# Mutations in a minibinder against a Rhynchosporium Gfd2/YDR514C-like protein

Target, a Gfd2/YDR514C-like C-terminal domain-containing protein (possibly one domain of it): MAKYNIGISILDTRDLHQSASTPIQTRHYVVGSKDYFKQVSWNFAFGTSLHCTLSQIQEDINKLVAGRDSILIVHRGKNNHRLLEAAKVNIQPVYTLDTRDATQHIFELDSRCTLQQILSLLEIAYDPEMLGNTGNIANFTSRAMLLLAVLGTKKLEQEEQGQNPSPRTGKLSVL

Starting binder, 64 residues: LKVLDPEDLVIITIIIYDPEEKEEQKEEEEEQRFKKLTKDDYEYIDHGDKNIYNALLFGEKKNQ

Structure prediction before any mutation:
Amino acid sequence: MAKYNIGISILDTRDLHQSASTPIQTRHYVVGSKDYFKQVSWNFAFGTSLHCTLSQIQEDINKLVAGRDSILIVHRGKNNHRLLEAAKVNIQPVYTLDTRDATQHIFELDSRCTLQQILSLLEIAYDPEMLGNTGNIANFTSRAMLLLAVLGTKKLEQEEQGQNPSPRTGKLSVL
Amino acid sequence: LKVLDPEDLVIITIIIYDPEEKEEQKEEEEEQRFKKLTKDDYEYIDHGDKNIYNALLFGEKKNQ
Repeated sequence: MAKYNIGISILDTRDLHQSASTPIQTRHYVVGSKDYFKQVSWNFAFGTSLHCTLSQIQEDINKLVAGRDSILIVHRGKNNHRLLEAAKVNIQPVYTLDTRDATQHIFELDSRCTLQQILSLLEIAYDPEMLGNTGNIANFTSRAMLLLAVLGTKKLEQEEQGQNPSPRTGKLSVL
Repeated sequence: LKVLDPEDLVIITIIIYDPEEKEEQKEEEEEQRFKKLTKDDYEYIDHGDKNIYNALLFGEKKNQ
């Protein structure tokens, strides 16, 4: 019996105009036996884990994207791409961003970081036991990339010192 | 490069658990502790492919 343990986190930028309290929507999906579901569904902090099929996951992805332009965020993208193909999950993002690559670049690191190391570098509070749940991992990965984007923009502007103020400050503060 | 509307995007994170990845990641991390960056690694890191920032924030592909 095939087993899949998938975390998905969504930020719809149309919601960024409303309030700073717009949450990152997070879902945890488990495909497999009832015993497998019980093993991996504990400790999801952002909702209730769903025991489902791959076709139900694909249907949810299609609804969430709804034919709009999407940016896919991953951690360790080569492995994630392989696993998406194996699970036959179909998504057509315009761009794919990898938190591992982005962190290494922004902090000028000689080595690659685990997600825990990335969260620590970004000063994002986390409970290490929560990172045992794939849904929680998806939420924290999303938070990490958004902050990396803010830091990356600031780094770029510092390299262009003396230029006109960027309009990005307002939007990046919301992200 | 497609120009993205930053007010009409779906930013989606997908993580798929792989138990074999934990073993591979452990081995990879041990290797990386002693691996010296090559010239190609430096050029990639040093340029900090602006495409990451442009794709996320402005929808532009860096052309060099």

At the site, binder residues 9–17 form backbone hydrogen bonds with two target strands, around Asn5–Leu11 and Ile71–Ile73. The binder's first helix faces target Arg76 and Arg100, and its second covers a hydrophobic surface around target Leu97.

All structures and binding outcomes here are computational predictions, and none comes from an assay. Each mutant is made from and compared with the baseline, the best design so far. Residues belong to the binder unless marked as the target's.

## 1. L4D, L9Y, I12N

From what the model says, L4D, L9Y and I12N together likely diminish binding, so the starting design remains the baseline. The mutant cannot be placed reliably. Originally, Leu4 rests on target Val94 and Tyr95, and Ile12 sits among target Ile8, Ile10, Leu72 and Ile91. Polar replacements probably suit these hydrophobic surroundings poorly, though no mutation is tested alone.

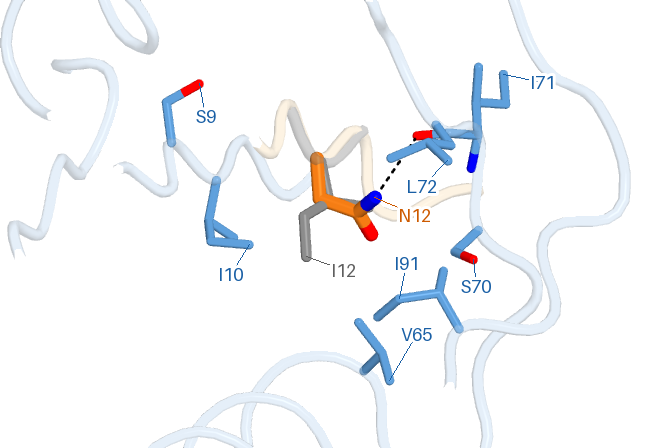
I12N near target Ile10, Leu72 and Ile91, with the old side chain gray, the new one orange and target residues blue. Throughout, dashed lines are the polar contacts of just the one model drawn; the text counts only contacts that most of the models share.

## 2. K2R, I15T, I52F

The combination of K2R, I15T and I52F is likely a wash and is not kept. Arg2 preserves the salt bridge to target Asp69. On the strand, Thr15 retains backbone pairing and most packing, losing target Thr141. In the second helix, Phe52 trades target Ala102 for Ile71 and Tyr95.

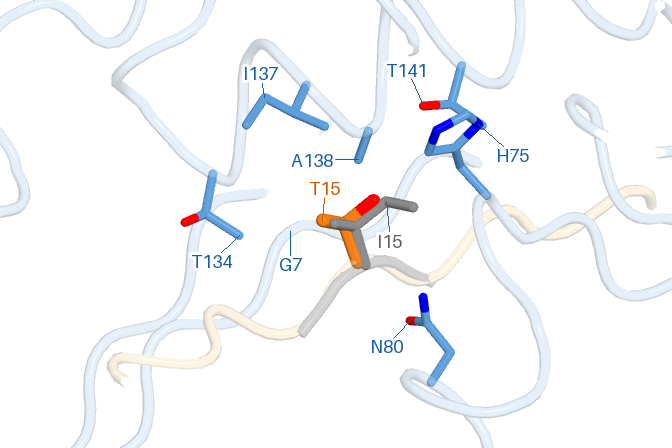
I15T beside target Gly7, Thr134, Ile137, Ala138 and Thr141.

## 3. D18N, E21D, Q32E

With D18N, E21D and Q32E in place, predicted binding is stronger, and this mutant becomes the baseline. In the loop after the strand, Asp21 leaves target Arg76 and takes over Asp18's contacts with target Arg82 and Leu83. Neutral Asn18 now lies against target Tyr4, as does Ile16, while Glu32 has no stable partner. The rearranged loop may fit better, but the three contributions cannot be separated.

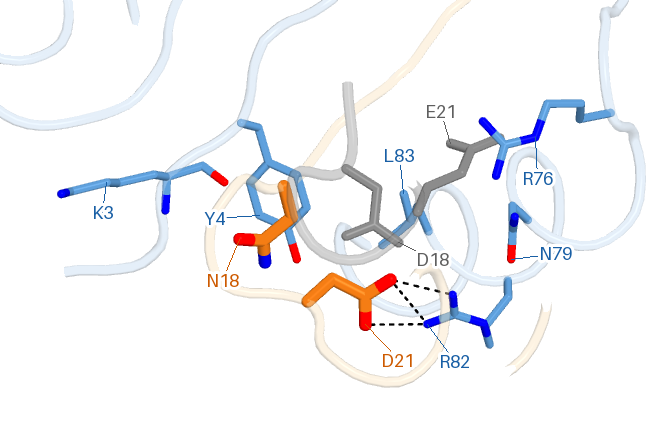
D18N and E21D among target Tyr4, Arg76, Arg82 and Leu83.

## 4. E20S, E27F, Y44H

The model suggests that E20S, E27F and Y44H have no net effect on binding, and the baseline stands. Ser20 loses a salt bridge to target Lys3, and His44 a hydrogen bond to target Asp101. The ring of Phe27 adds first-helix packing against target Asn79 and Arg82, which may compensate.

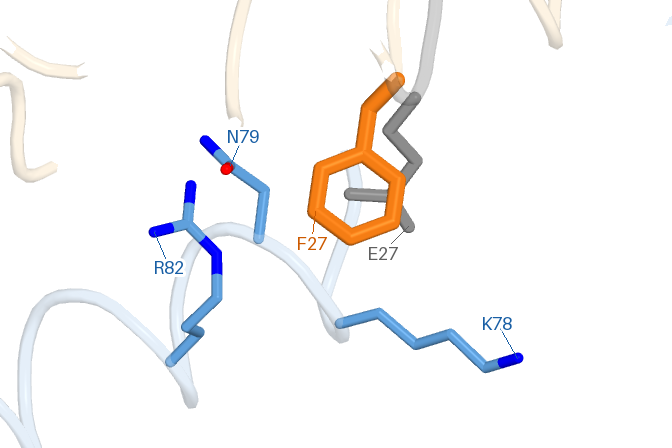
E27F beside target Lys78, Asn79 and Arg82.

## 5. D8N, H47F

Pairing D8N with H47F is likely neutral, so neither is adopted here. Loop residue Asn8 keeps its backbone hydrogen bond to target Thr13 but lacks the charge to bridge to target Arg68. Phe47 reaches target Leu97 and Ala149, where histidine has no lasting contact.

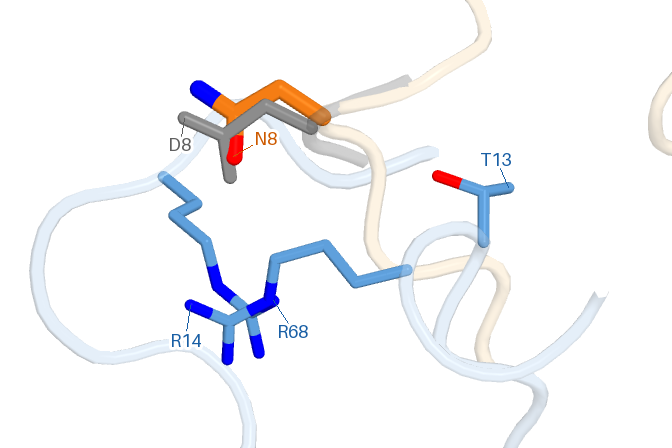
D8N near target Thr13, Arg14 and Arg68.

## 6. I14A, E27Q, E31D

With I14A, E27Q and E31D, predicted binding about matches the baseline, which is retained. Ala14 gives up packing with target Ile8, Leu72 and Leu84, yet keeps backbone bonds to target Ile73 and Asn80, perhaps explaining the tolerance. Gln27 stays peripheral, and Asp31 still pairs with target Arg100.

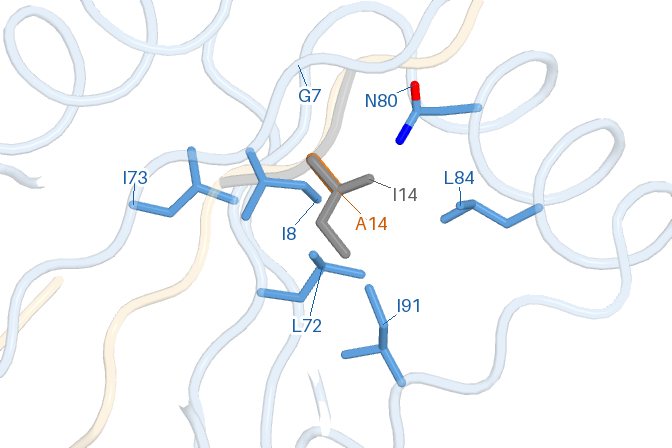
I14A among target Ile8, Leu72, Ile73 and Leu84.

## 7. K2P, Y42F, D46P

According to the model, K2P, Y42F and D46P likely leave binding unchanged, and they are dropped. Pro2 forfeits the salt bridge to target Asp69, suggesting that it is dispensable. In the second helix, Phe42 stays against target His105, while Pro46 loses only a glancing contact there.

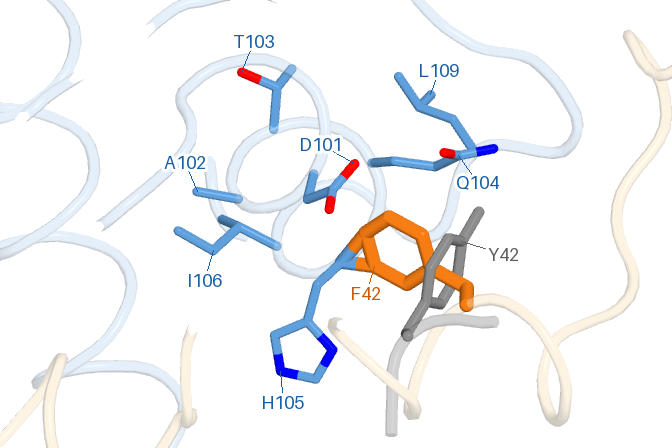
Y42F beside target Asp101, Gln104 and His105.

## 8. E7Q, I14M, E28K

The mutant carrying E7Q, I14M and E28K is likely no better or worse, and the baseline holds. The longer Met14 reaches target Ile61 and Ile91, but Ile12 loses target Ile8 and Ile10. Gln7 drops a hydrogen bond to target His17, and the charge reversal at 28 removes a salt bridge to target Arg76.

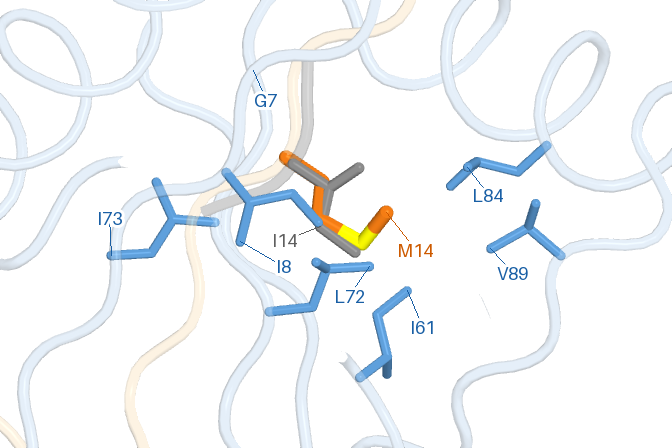
I14M among target Ile8, Ile61, Leu72 and Leu84.

## 9. Y17H, E24F, Y42N

With Y17H, E24F and Y42N, modelled binding is about the same, and none is kept. His17 maintains backbone pairing with target Asn5 but leaves target Thr134. Phe24 replaces a salt bridge to target Arg76 with packing, and the smaller Asn42 loses target Gln104 and His105.

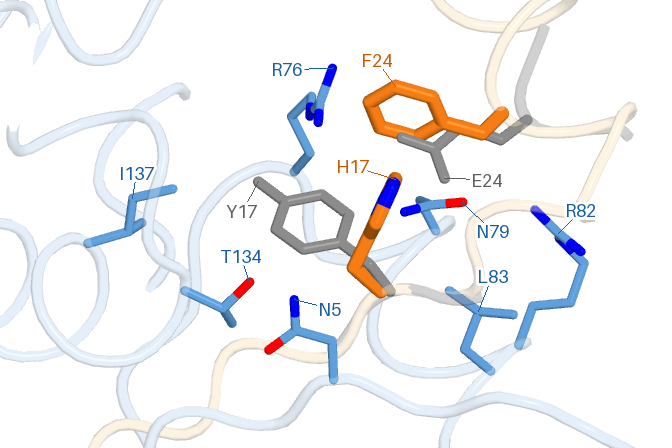
Y17H and E24F near target Asn5, Arg76, Asn79 and Thr134.

## 10. L1M, Y17E, I52V

The model indicates that L1M, Y17E and I52V likely make no difference to binding, so the baseline stays. Terminal Met1 settles against target Tyr95. Glu17 keeps its strand pairing and adds a hydrogen bond to target Thr134. Val52, still hydrophobic, holds target Leu97 and exchanges target Ile71 for Tyr95.

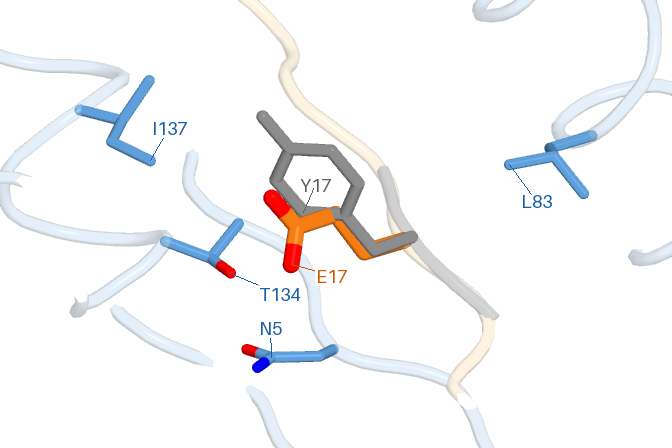
Y17E beside target Asn5, Thr134 and Ile137.

## 11. Y17F, Y42K, L57E

The set Y17F, Y42K and L57E is likely a wash and is not carried forward. The binder shifts, Lys42 and Glu57 disengage, and Phe17 adds target Ile137. Every residue tried at 17 keeps the backbone bond to target Asn5, which may matter more than the side chain.

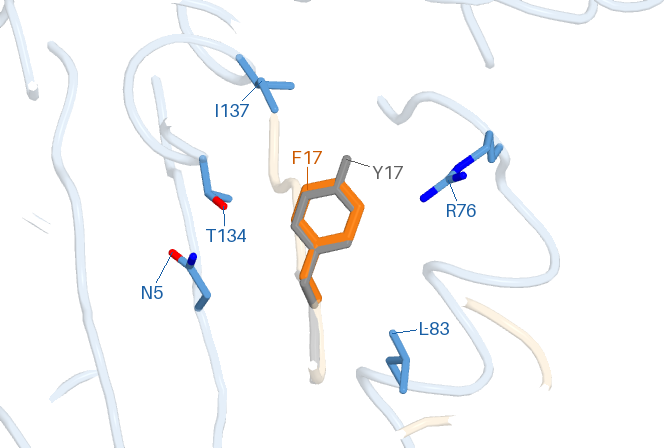
Y17F beside target Asn5, Thr134 and Ile137.

## 12. T13M, N18M

With T13M and N18M, binding is predicted to be weaker than for the baseline, and both are discarded. No reliable binding arrangement emerges. In the baseline, Thr13 lies mid-strand against target Ile73, Ala138 and Thr141, where methionine may be too long. Disturbing Asn18 beside target Tyr4 could also contribute.

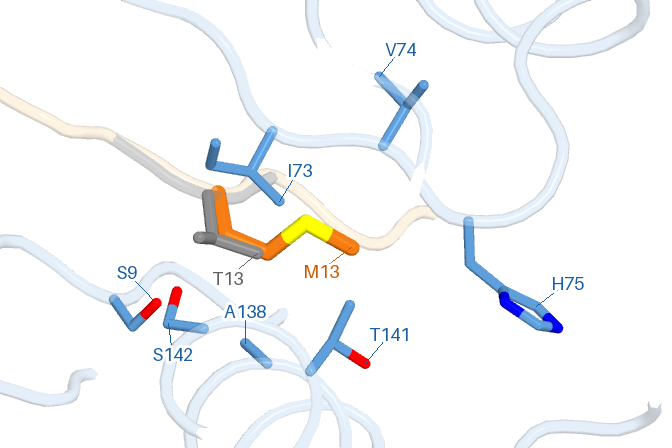
T13M among target Ser9, Ile73, Ala138 and Thr141.

## 13. E24D, E31D, K36I

From what the model says, E24D, E31D and K36I likely do not alter binding, and the baseline remains. The shorter Asp24 still reaches target Arg76. Asp31 and loop residue Ile36 lose salt bridges to target Arg100 and Asp110, respectively. Such pairs may contribute little when water competes for the charges.

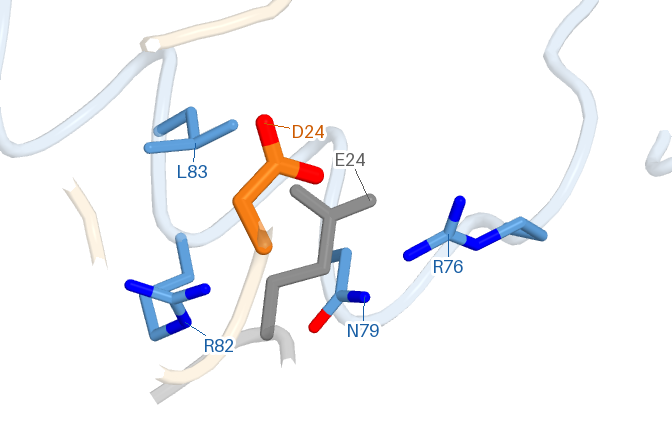
E24D near target Arg76, Asn79 and Arg82.

## 14. E23Y, D46T, N54T

Combining E23Y, D46T and N54T is likely neutral, and the mutant is set aside. Tyr23, in the first helix, still leans on target Arg82, without the salt bridge. Second-helix positions 46 and 54 at most graze the target, before or after mutation.

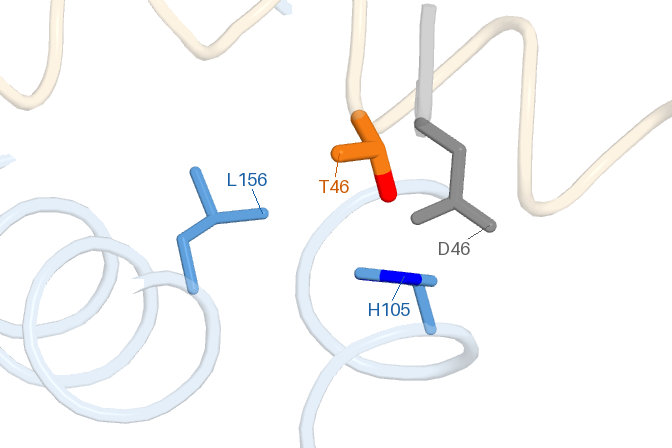
D46T near target His105 and Leu156.

## 15. D8N, G48V

With D8N and G48V in place, predicted binding is far stronger, making this mutant the baseline. Gly48 has no steady contact, whereas Val48 extends from the second helix onto target Ile71, Tyr95 and Leu97. Asn8 trades its salt bridge to target Arg68 for packing, and Leu4 gains target Ile71. Because D8N brings no gain in mutant 5, covering this hydrophobic patch is the likelier explanation, although G48V is never tested alone.

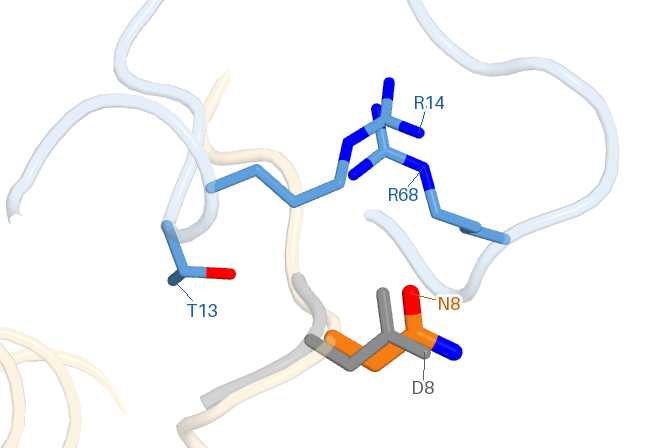
D8N near target Thr13, Arg14 and Arg68.

## 16. Y17F, V48I

The model indicates that Y17F with V48I likely diminishes binding greatly, so the baseline is kept. Phe17 retains its backbone pairing but loses target Thr134. Ile48 holds target Leu97 while losing target Ile71 and Tyr95. Since Y17F is tolerated in mutant 11, a poor fit of the larger isoleucine is plausible but unproven.

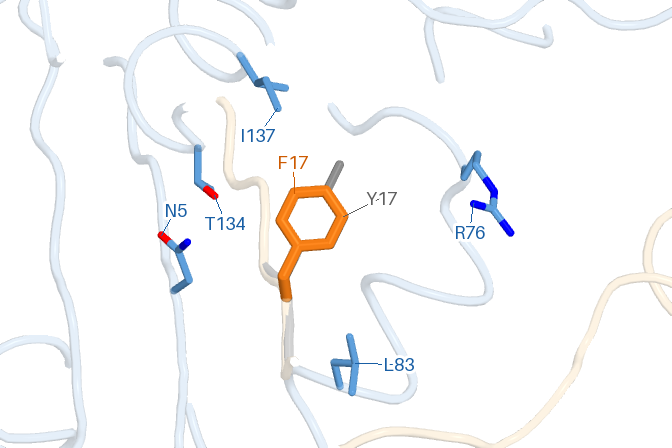
Y17F near target Asn5, Leu83 and Thr134.

## 17. I45V, I52M, K62Y

Together, I45V, I52M and K62Y are likely a large setback and are rejected. All lie in the second helix, and the binder shifts. The shorter Val45 loses target Leu97, Asp101, Ala102 and His105; Met52 loses target Ile71, Met145 and Ala149; and Tyr62 loses target His17. The helix appears unseated, though no single mutation can be blamed.

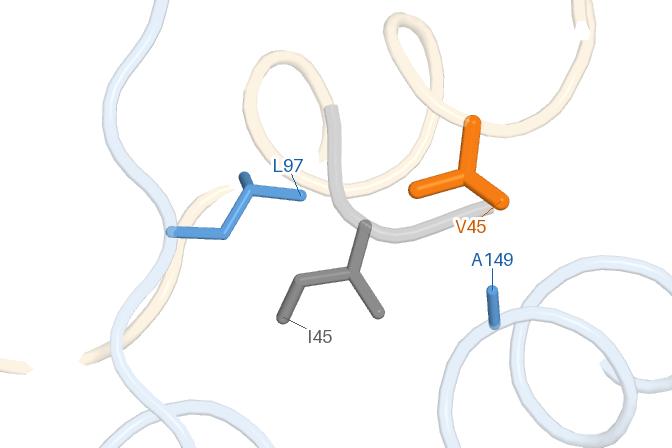
I45V near target Leu97 and Ala149, with the old binder laid onto the new pose.

## Final design and target preferences

The best design is mutant 15, which carries D8N, D18N, E21D, Q32E and G48V. It has a confidently modelled interface and is predicted to bind far better than the start.

Final binder: LKVLDPENLVIITIIIYNPEDKEEQKEEEEEERFKKLTKDDYEYIDHVDKNIYNALLFGEKKNQ

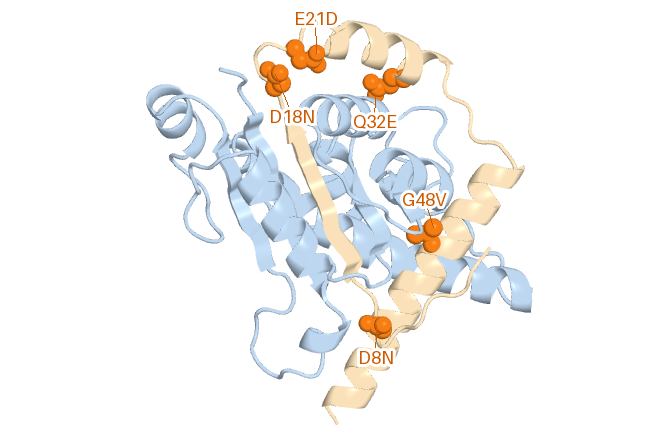
The final complex, with the target pale blue, the binder pale orange and side chains that differ from the start as orange spheres.

The predictions favor a binder strand paired with the target on both edges, with hydrophobic Ile12 and Ile16 and a compact Thr13. Positions 14, 15 and 17 can tolerate substitutions that preserve the pairing. In the following loop, the favored arrangement sets neutral Asn18 against target Tyr4 and acidic Asp21 against target Arg82. First-helix acids complement the target's arginines, although individual salt bridges seem expendable.

The target surface spanning Ile71, Tyr95, Leu97 and Ala149 appears to want closely fitted aliphatic side chains, supplied by binder Leu4, Ile45, Val48 and Ile52. With the caveat that mutations are tested in groups, the predictions argue against polar residues at 4 and 12, methionines at 13 and 18, and even conservative changes at 45, 48 and 52 once Val48 is in place.